# Substitutions in a minibinder against a DUF3800 domain-containing protein

The target is a bacterial DUF3800 domain-containing protein.

Target sequence: MFFKFNKETKTEDLKLRDFDQIWTKFCFLDETGSLSNIHDPFFTVGILKLSQPYYLMSKIDYERRKRSFYDEMKFNKLSKKNLEFAKFAIGALFDTRSTYFYSYSVDKDGDYFKREFGSDPWRAYESLTLRLIKDAVLAPKEILILIADYAPAPPHIRYEVSVKKETNHLLGRLALAGVCRFDSRSNDLLQLVDLVIGTISYDLKSLCGVINGGSQYKKDLCGFLKNNLGAVDFKNGFRNRNFNIFVDKDMKARLPLDLSSGQNEKRPST

Starting binder sequence: MEWRKDFNNFSSEEIQEALEILRIIERELREVKGDEERKEKLRFARKVVKAILRDYGTLLFIYRKSVELAEERERARR

This is the structural model for those sequences.
Amino acid sequence: MFFKFNKETKTEDLKLRDFDQIWTKFCFLDETGSLSNIHDPFFTVGILKLSQPYYLMSKIDYERRKRSFYDEMKFNKLSKKNLEFAKFAIGALFDTRSTYFYSYSVDKDGDYFKREFGSDPWRAYESLTLRLIKDAVLAPKEILILIADYAPAPPHIRYEVSVKKETNHLLGRLALAGVCRFDSRSNDLLQLVDLVIGTISYDLKSLCGVINGGSQYKKDLCGFLKNNLGAVDFKNGFRNRNFNIFVDKDMKARLPLDLSSGQNEKRPST
Amino acid sequence: MEWRKDFNNFSSEEIQEALEILRIIERELREVKGDEERKEKLRFARKVVKAILRDYGTLLFIYRKSVELAEERERARR
């Protein structure tokens, strides 16, 4: 049953005005930095939260038709062909009110990650997603519908059921009304999340010196996002009204020290 | 295709269950007389079920846009 409203346990403590403050938000989730790839030291999970996806999705759809551009937006496949559309999509995100982005980046080689998750990709993915939701994304009395692509789950575990069950159990309430899987190749908002988390991950990897040569297109999109945010880099995360980019303590310790310029703790945003 | 498999999370059975619950609530609201407390509880339940149905409408919109994008991409390959 998809709507598990239990009248016998909760209704006598609730009033009609309690439900005037409950609204559903749509969350598009993606991750980058494969948990099983030993050559990729970082893992980033990101969530784009919207109350009404109609406007942003329609704006991207309209521009695809206008340009006759139907290729997947994917950070790792940025090229001359698709860079300008990727910039359009990120620009559309910044031009759309009531959109919120949250991400958490961790060092897979850090003491915290190894201690908490061992080498279990499913445990790590589920726990980091839950942490991001619990600690940053979810507001009081808010209910989320989570839209995600494929997850690194064992073949006989349904991602959408497990994430919903574990989240609601831990929080002791209906926090996730549903977890829906979409093919990201056919979902513009999942592709938009991929671009943003890819840019964040690229910046962190560049600061750690693990990118050789790099791509001019990835660098360009990374600069575009940082310019729109007013951010110099993401080594200490970034926070403004709509963006909450968190970087784990172990990752900060891995980043190069710049004793000649000092640490920049101030955000340029207004 | 894989995106059609993912759409199974919005089964018509779940939508029909919510519509049936709404129909029952609407019938009870027409039949209740003089019990204002029961009326208020039924109005509350109706508000919740309608909000849930609205959310399914939004999910159907998202799904339809995903299908349209997949179809346009296939046409562009030809």

All structures and effects on binding described here are computer predictions, not measurements.

1. The first variant applies E17Q+D55E+K65L to the starting binder, the initial template. Binder E17 rests against target F2, binder D55 hydrogen-bonds to target T24 beside F26 and I145, and binder K65 pairs with target D61. The combination is predicted to diminish binding sharply. No reliable binding mode emerges. Losing the salt bridge or lengthening the acid beside hydrophobic residues could be responsible, but neither is tested alone.

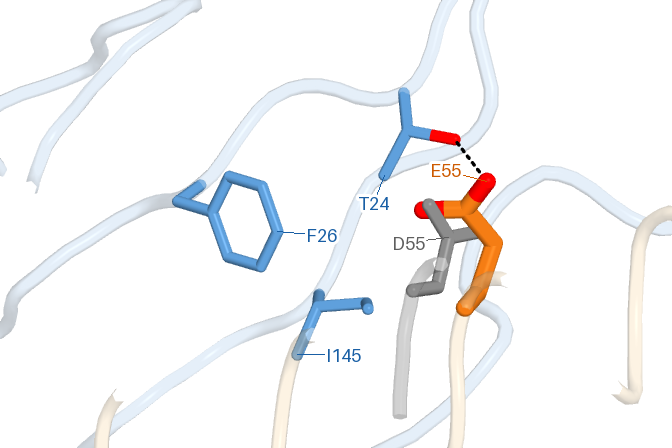
Binder D55E is shown with target T24, F26 and I145, with the old side chain gray, the new one orange and target residues blue. Here and below, any dashes link polar atoms that lie close in one sampled model; some don't hold up in repeat predictions, and the text doesn't count them.

2. I62N replaces an isoleucine of the binder's second helix that sits among target F28, P53, M57 and F182. Predicted binding falls steeply, and the binder's placement becomes uncertain. An amide would find few hydrogen-bond partners among these nonpolar side chains, so the pocket probably needs a hydrophobic occupant.

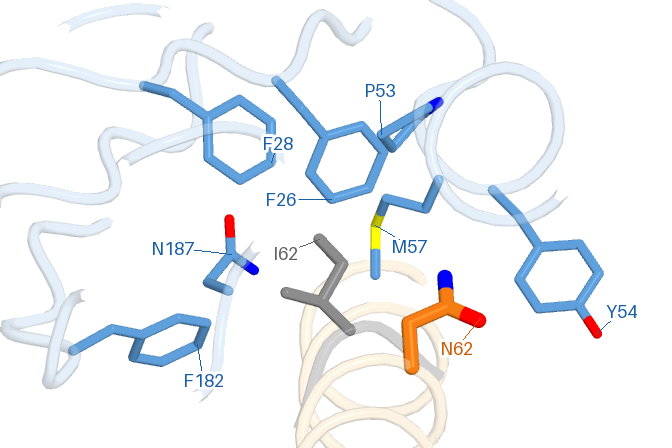
Binder I62N is shown with target F26, F28, P53, Y54, M57, F182 and N187.

3. In the first helix, F10L changes a ring that lies against target C180. Binding is predicted to stay about the same, and the template is kept. The leucine makes no lasting contact, and the binder shifts, losing packing against target F5, I145 and R181. The ring appears dispensable.

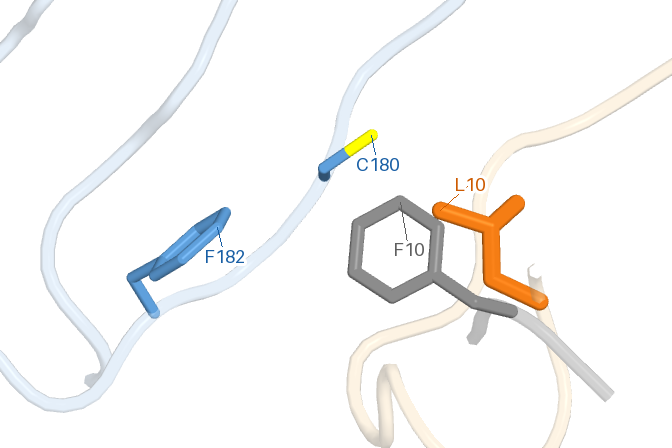
Binder F10L is shown with target C180 and F182.

4. L69M alters a leucine that packs against target R64, Y70 and S186. This substitution is predicted to diminish binding. The complex is no longer modelled with confidence. Since both residues are hydrophobic, leucine's branched, less flexible shape may be what suits this site.

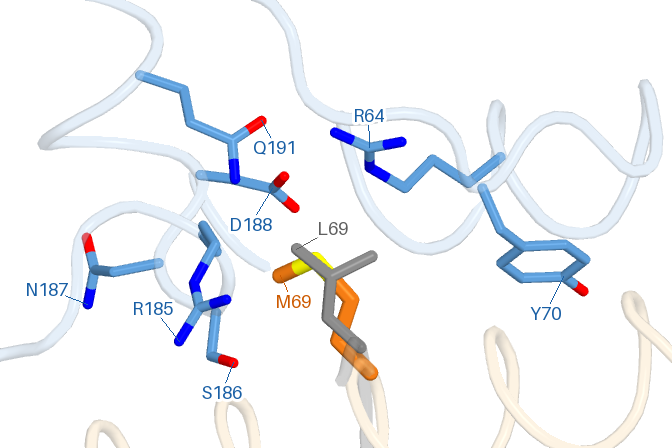
Binder L69M is shown with target R64, Y70 and R185 to D188.

5. E2N replaces a glutamate near the binder's N-terminus that hydrogen-bonds to target Y150. The prediction is essentially unchanged, so the template stays. The asparagine only grazes Y150, but binder D6 takes up a hydrogen bond to that tyrosine, which may compensate.

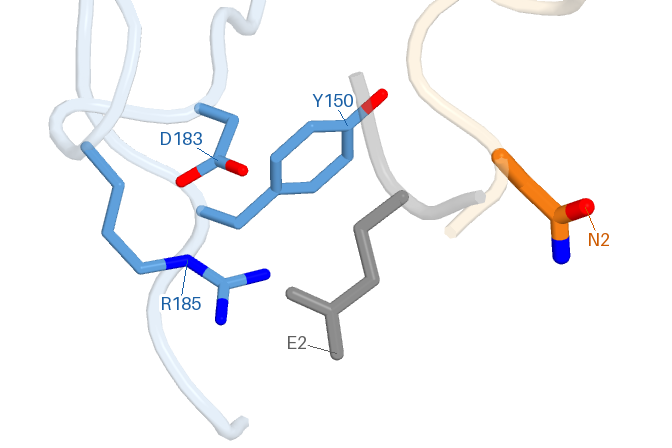
Binder E2N is shown with target Y150, D183 and R185.

6. T58K+Y63W+A70I enlarges three residues of the second helix. Binder T58 packs against target F26, P53 and Y54 and hydrogen-bonds to the last, binder Y63 lies on target F182, and binder A70 hardly reaches target S186. A large loss of binding is predicted. No dependable complex forms. A charged lysine in the threonine's largely nonpolar site is a plausible cause, although the other substitutions could also crowd the interface.

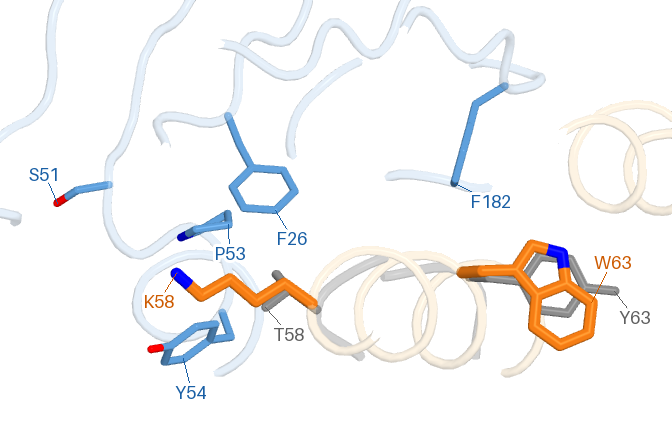
Binder T58K and Y63W are shown with target F26, P53, Y54 and F182.

7. S66N changes a serine that sits against target F182 and S186 and hydrogen-bonds to the S186 backbone. On its own, it is predicted to diminish binding greatly. The binder's position is left unresolved. Asparagine is also polar, but its amide probably fits poorly where a compact hydroxyl meets this target loop.

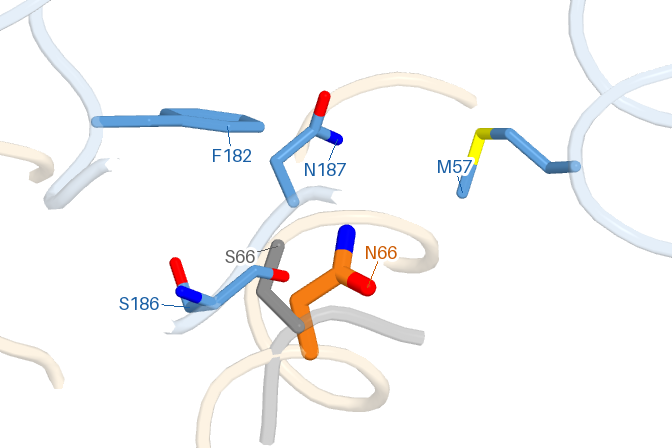
Binder S66N is shown with target M57, F182, S186 and N187.

8. T58W+Y63G+K65H replaces the binder threonine against target F26, P53 and Y54, the tyrosine on target F182, and the lysine paired with target D61. Modelled binding is far weaker, with no trustworthy arrangement of the chains. Tryptophan may be too bulky, glycine removes a ring and tends to destabilize helices, and mostly neutral histidine is a poor salt-bridge partner. These effects cannot be separated.

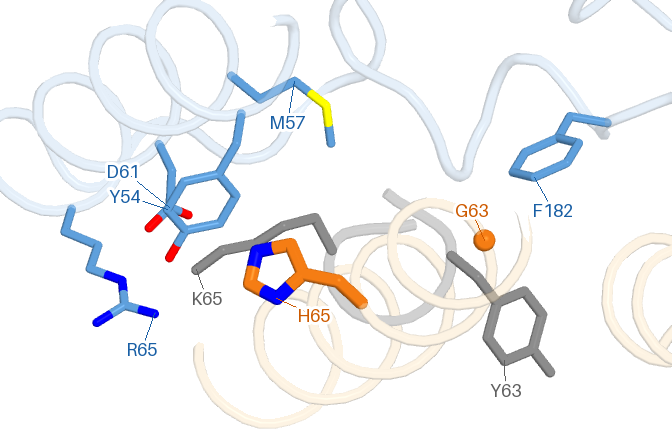
Binder K65H and Y63G are shown with target Y54, M57, D61, R65 and F182.

9. In E2Q+D55A+A76R, the binder residues replaced are the glutamate bonded to target Y150, the aspartate bonded to target T24 beside F26 and I145, and an alanine that just brushes target Y70. Together they are predicted to boost binding greatly, and this variant becomes the template. Binder A55 packs against target T24 and F26, and binder R76 reaches target Y70. Binder Q2 scarcely meets target Y150, but its neighbor W3 now packs on target Y150, F182 and S186. Removing a charge from a hydrophobic surface is a likely benefit, though no substitution can be credited individually.

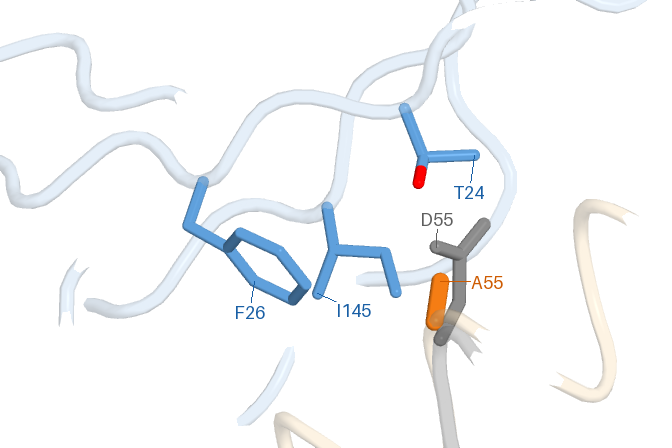
Binder D55A is shown with target T24, F26 and I145.

10. E14D+L42T+A55E modifies the new template, in which binder E14 forms a salt bridge with target K164, binder L42 makes no stable contact, and binder A55 rests on target T24 and F26. The variant is predicted to diminish binding substantially. Binder D14 keeps the salt bridge and E55 hydrogen-bonds to target T24, but the binder shifts and its W3 leaves target Y150 and F182. As in variant 1, glutamate at position 55 accompanies a large loss, suggesting that the hydrogen bond does not repay burying an acid.

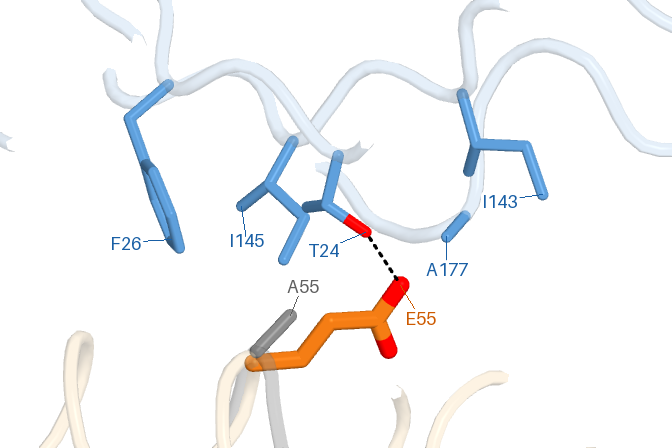
Binder A55E is shown with target T24, F26, I143, I145 and A177.

11. W3N+E14M+K41M replaces the binder tryptophan packed on target Y150, F182, D183 and S186, the glutamate paired with target K164, and a lysine without steady contacts. Weaker binding is predicted. Binder N3 makes no persistent contact, while M14 and M41 only skim target A177 and T9, respectively. Losing the aromatic packing, the salt bridge or both probably explains the decline.

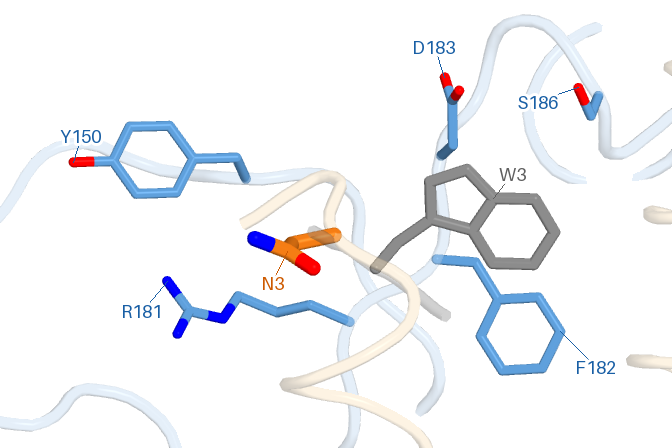
Binder W3N is shown with target Y150, R181, F182, D183 and S186.

12. K47N+S66R+E72H spans the second helix. Binder K47 hydrogen-bonds to the backbone of target D20, binder S66 to target S186 and N187, and binder E72 packs against target Y70. Predicted binding drops severely, and no binding mode is well supported. Given variant 7, arginine may well be too large for position 66, though the other substitutions could contribute.

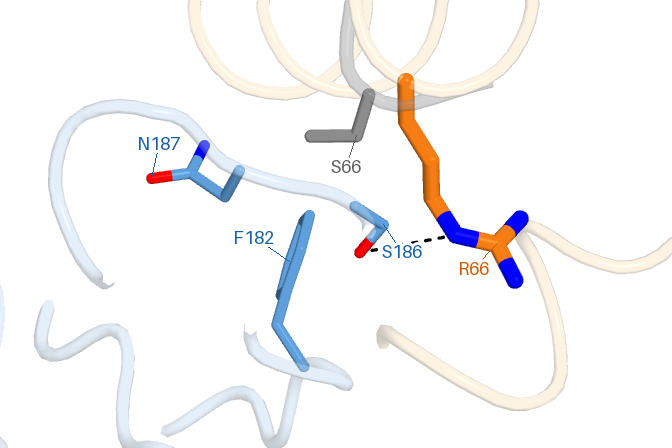
Binder S66R is shown with target F182, S186 and N187.

13. L59Q+F61Y+E72D changes the binder leucine against target I145, I147 and C180, the phenylalanine on target Y54 and M57, and the glutamate on target Y70. This set is predicted to diminish binding heavily. The binder cannot be placed reliably. The likeliest cause is the polar glutamine on the hydrophobic face of the target's strands, but it is not tested separately.

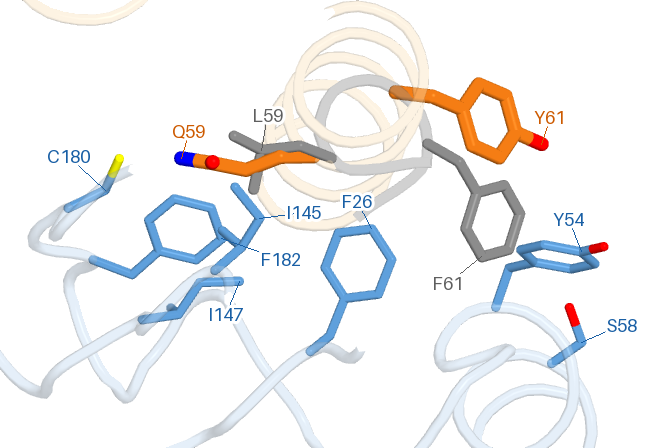
Binder L59Q and F61Y are shown with target F26, Y54, I145, I147 and C180.

14. K41Y+A45Y+E72L replaces two binder residues that lack steady target contacts, along with the glutamate against target Y70. The predicted result is much weaker binding. Binder L72 retains the contact with target Y70, but Y41 merely grazes target L16 and Y45 finds no partner. The binder moves, and its W3 and A55 lose contact with target Y150 and T24, respectively. The added rings may force this shift, although the contacts do not establish the cause.

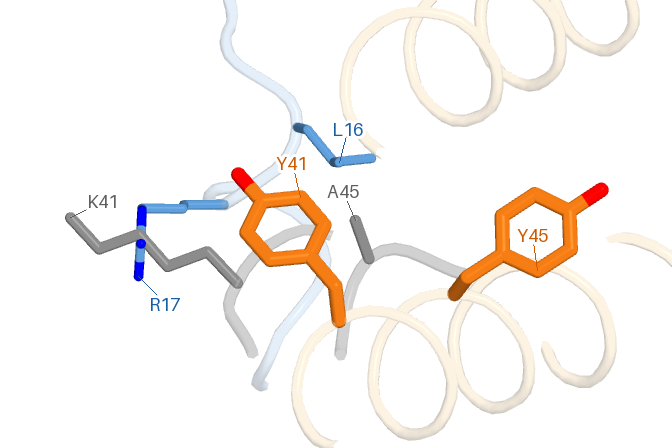
Binder A45Y and K41Y are shown with target L16 and R17, with the old binder superimposed on the new pose.

15. R76L changes the arginine near the binder's C-terminus that lies against target Y70. It is predicted to boost binding and is carried into the template. Leucine keeps that contact, while binder F7 gains packing on target C180, and binder I21 and V49 on target F3. A nonpolar side chain may suit the tyrosine ring better, and it removes positive charge from a region containing target R64 and R185. The distant gains have no obvious explanation.

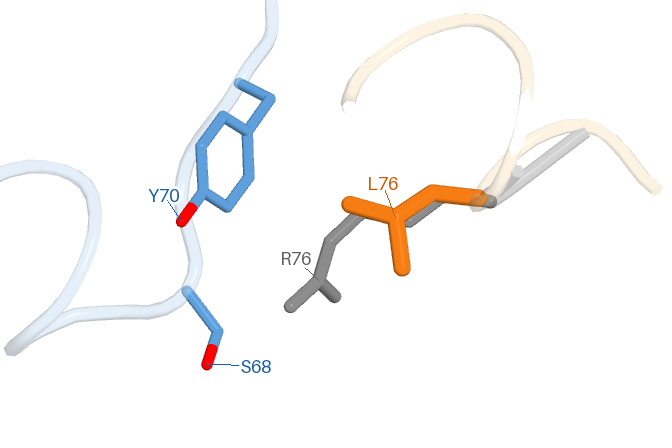
Binder R76L is shown with target S68 and Y70.

16. F10Q+F61W+S66T acts on both helices. Binder F10 packs against target G178 and C180, binder F61 against target Y54, and binder S66 hydrogen-bonds to target S186 and N187. The combination is predicted to boost binding further and becomes the template. Binder Q10 hydrogen-bonds to the backbone of target V179, and binder W61 covers both target Y54 and M57. Binder T66 loses the bond to target S186 but keeps the one to N187 and adds packing there. A broader ring, a backbone hydrogen bond and a retained hydroxyl could each help, but their shares are unknown.

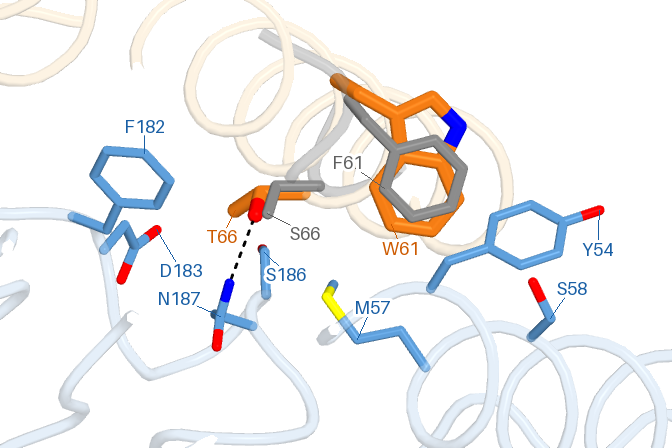
Binder S66T and F61W are shown with target Y54, M57, F182, S186 and N187.

The best design is variant 16, which carries E2Q+F10Q+D55A+F61W+S66T+R76L relative to the start, with position 76 having passed through arginine. Its interface is modelled with confidence, and it is predicted to bind far better than the starting binder.

Final binder sequence: MQWRKDFNNQSSEEIQEALEILRIIERELREVKGDEERKEKLRFARKVVKAILRAYGTLLWIYRKTVELAEERERLRR

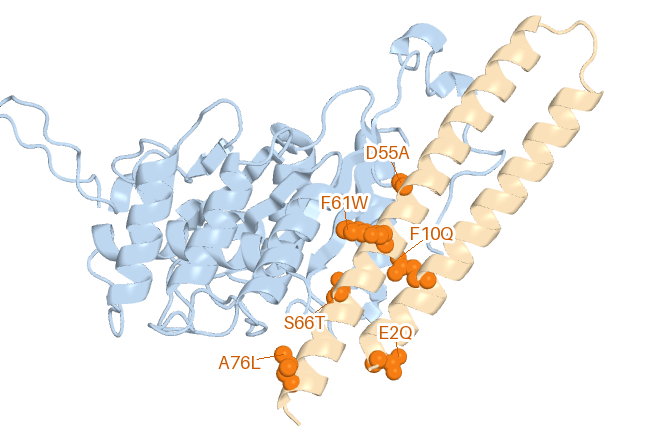
The final complex is shown with the target pale blue, the binder pale orange and the side chains that differ from the start as orange spheres.

The predictions favor a second helix that presents a largely nonpolar face to the target. Binder I62 sits among target F26, F28, P53, M57, I147 and F182, with binder L59 alongside on target I145, I147 and C180. Small, uncharged residues appear to suit binder positions 55 and 58, and aromatic ones positions 61 and 63. Position 66 favors serine or threonine against target S186 and N187, and leucines at 69 and 76 suit target Y70. In the first helix, binder W3 covers target Y150 and F182, whereas positions 2 and 10 tolerate change. The final design also keeps salt bridges from binder E14 to target K164 and from binder K65 to target D61.

The clearest predicted liabilities, each tested alone, are asparagine at binder position 62 or 66 and methionine at 69. Combined variants also argue, less firmly, against glutamate at 55, long or bulky residues at 58, glutamine at 59, arginine at 66, added rings at 41 and 45, and removal of the aromatic side chains at 3 and 63.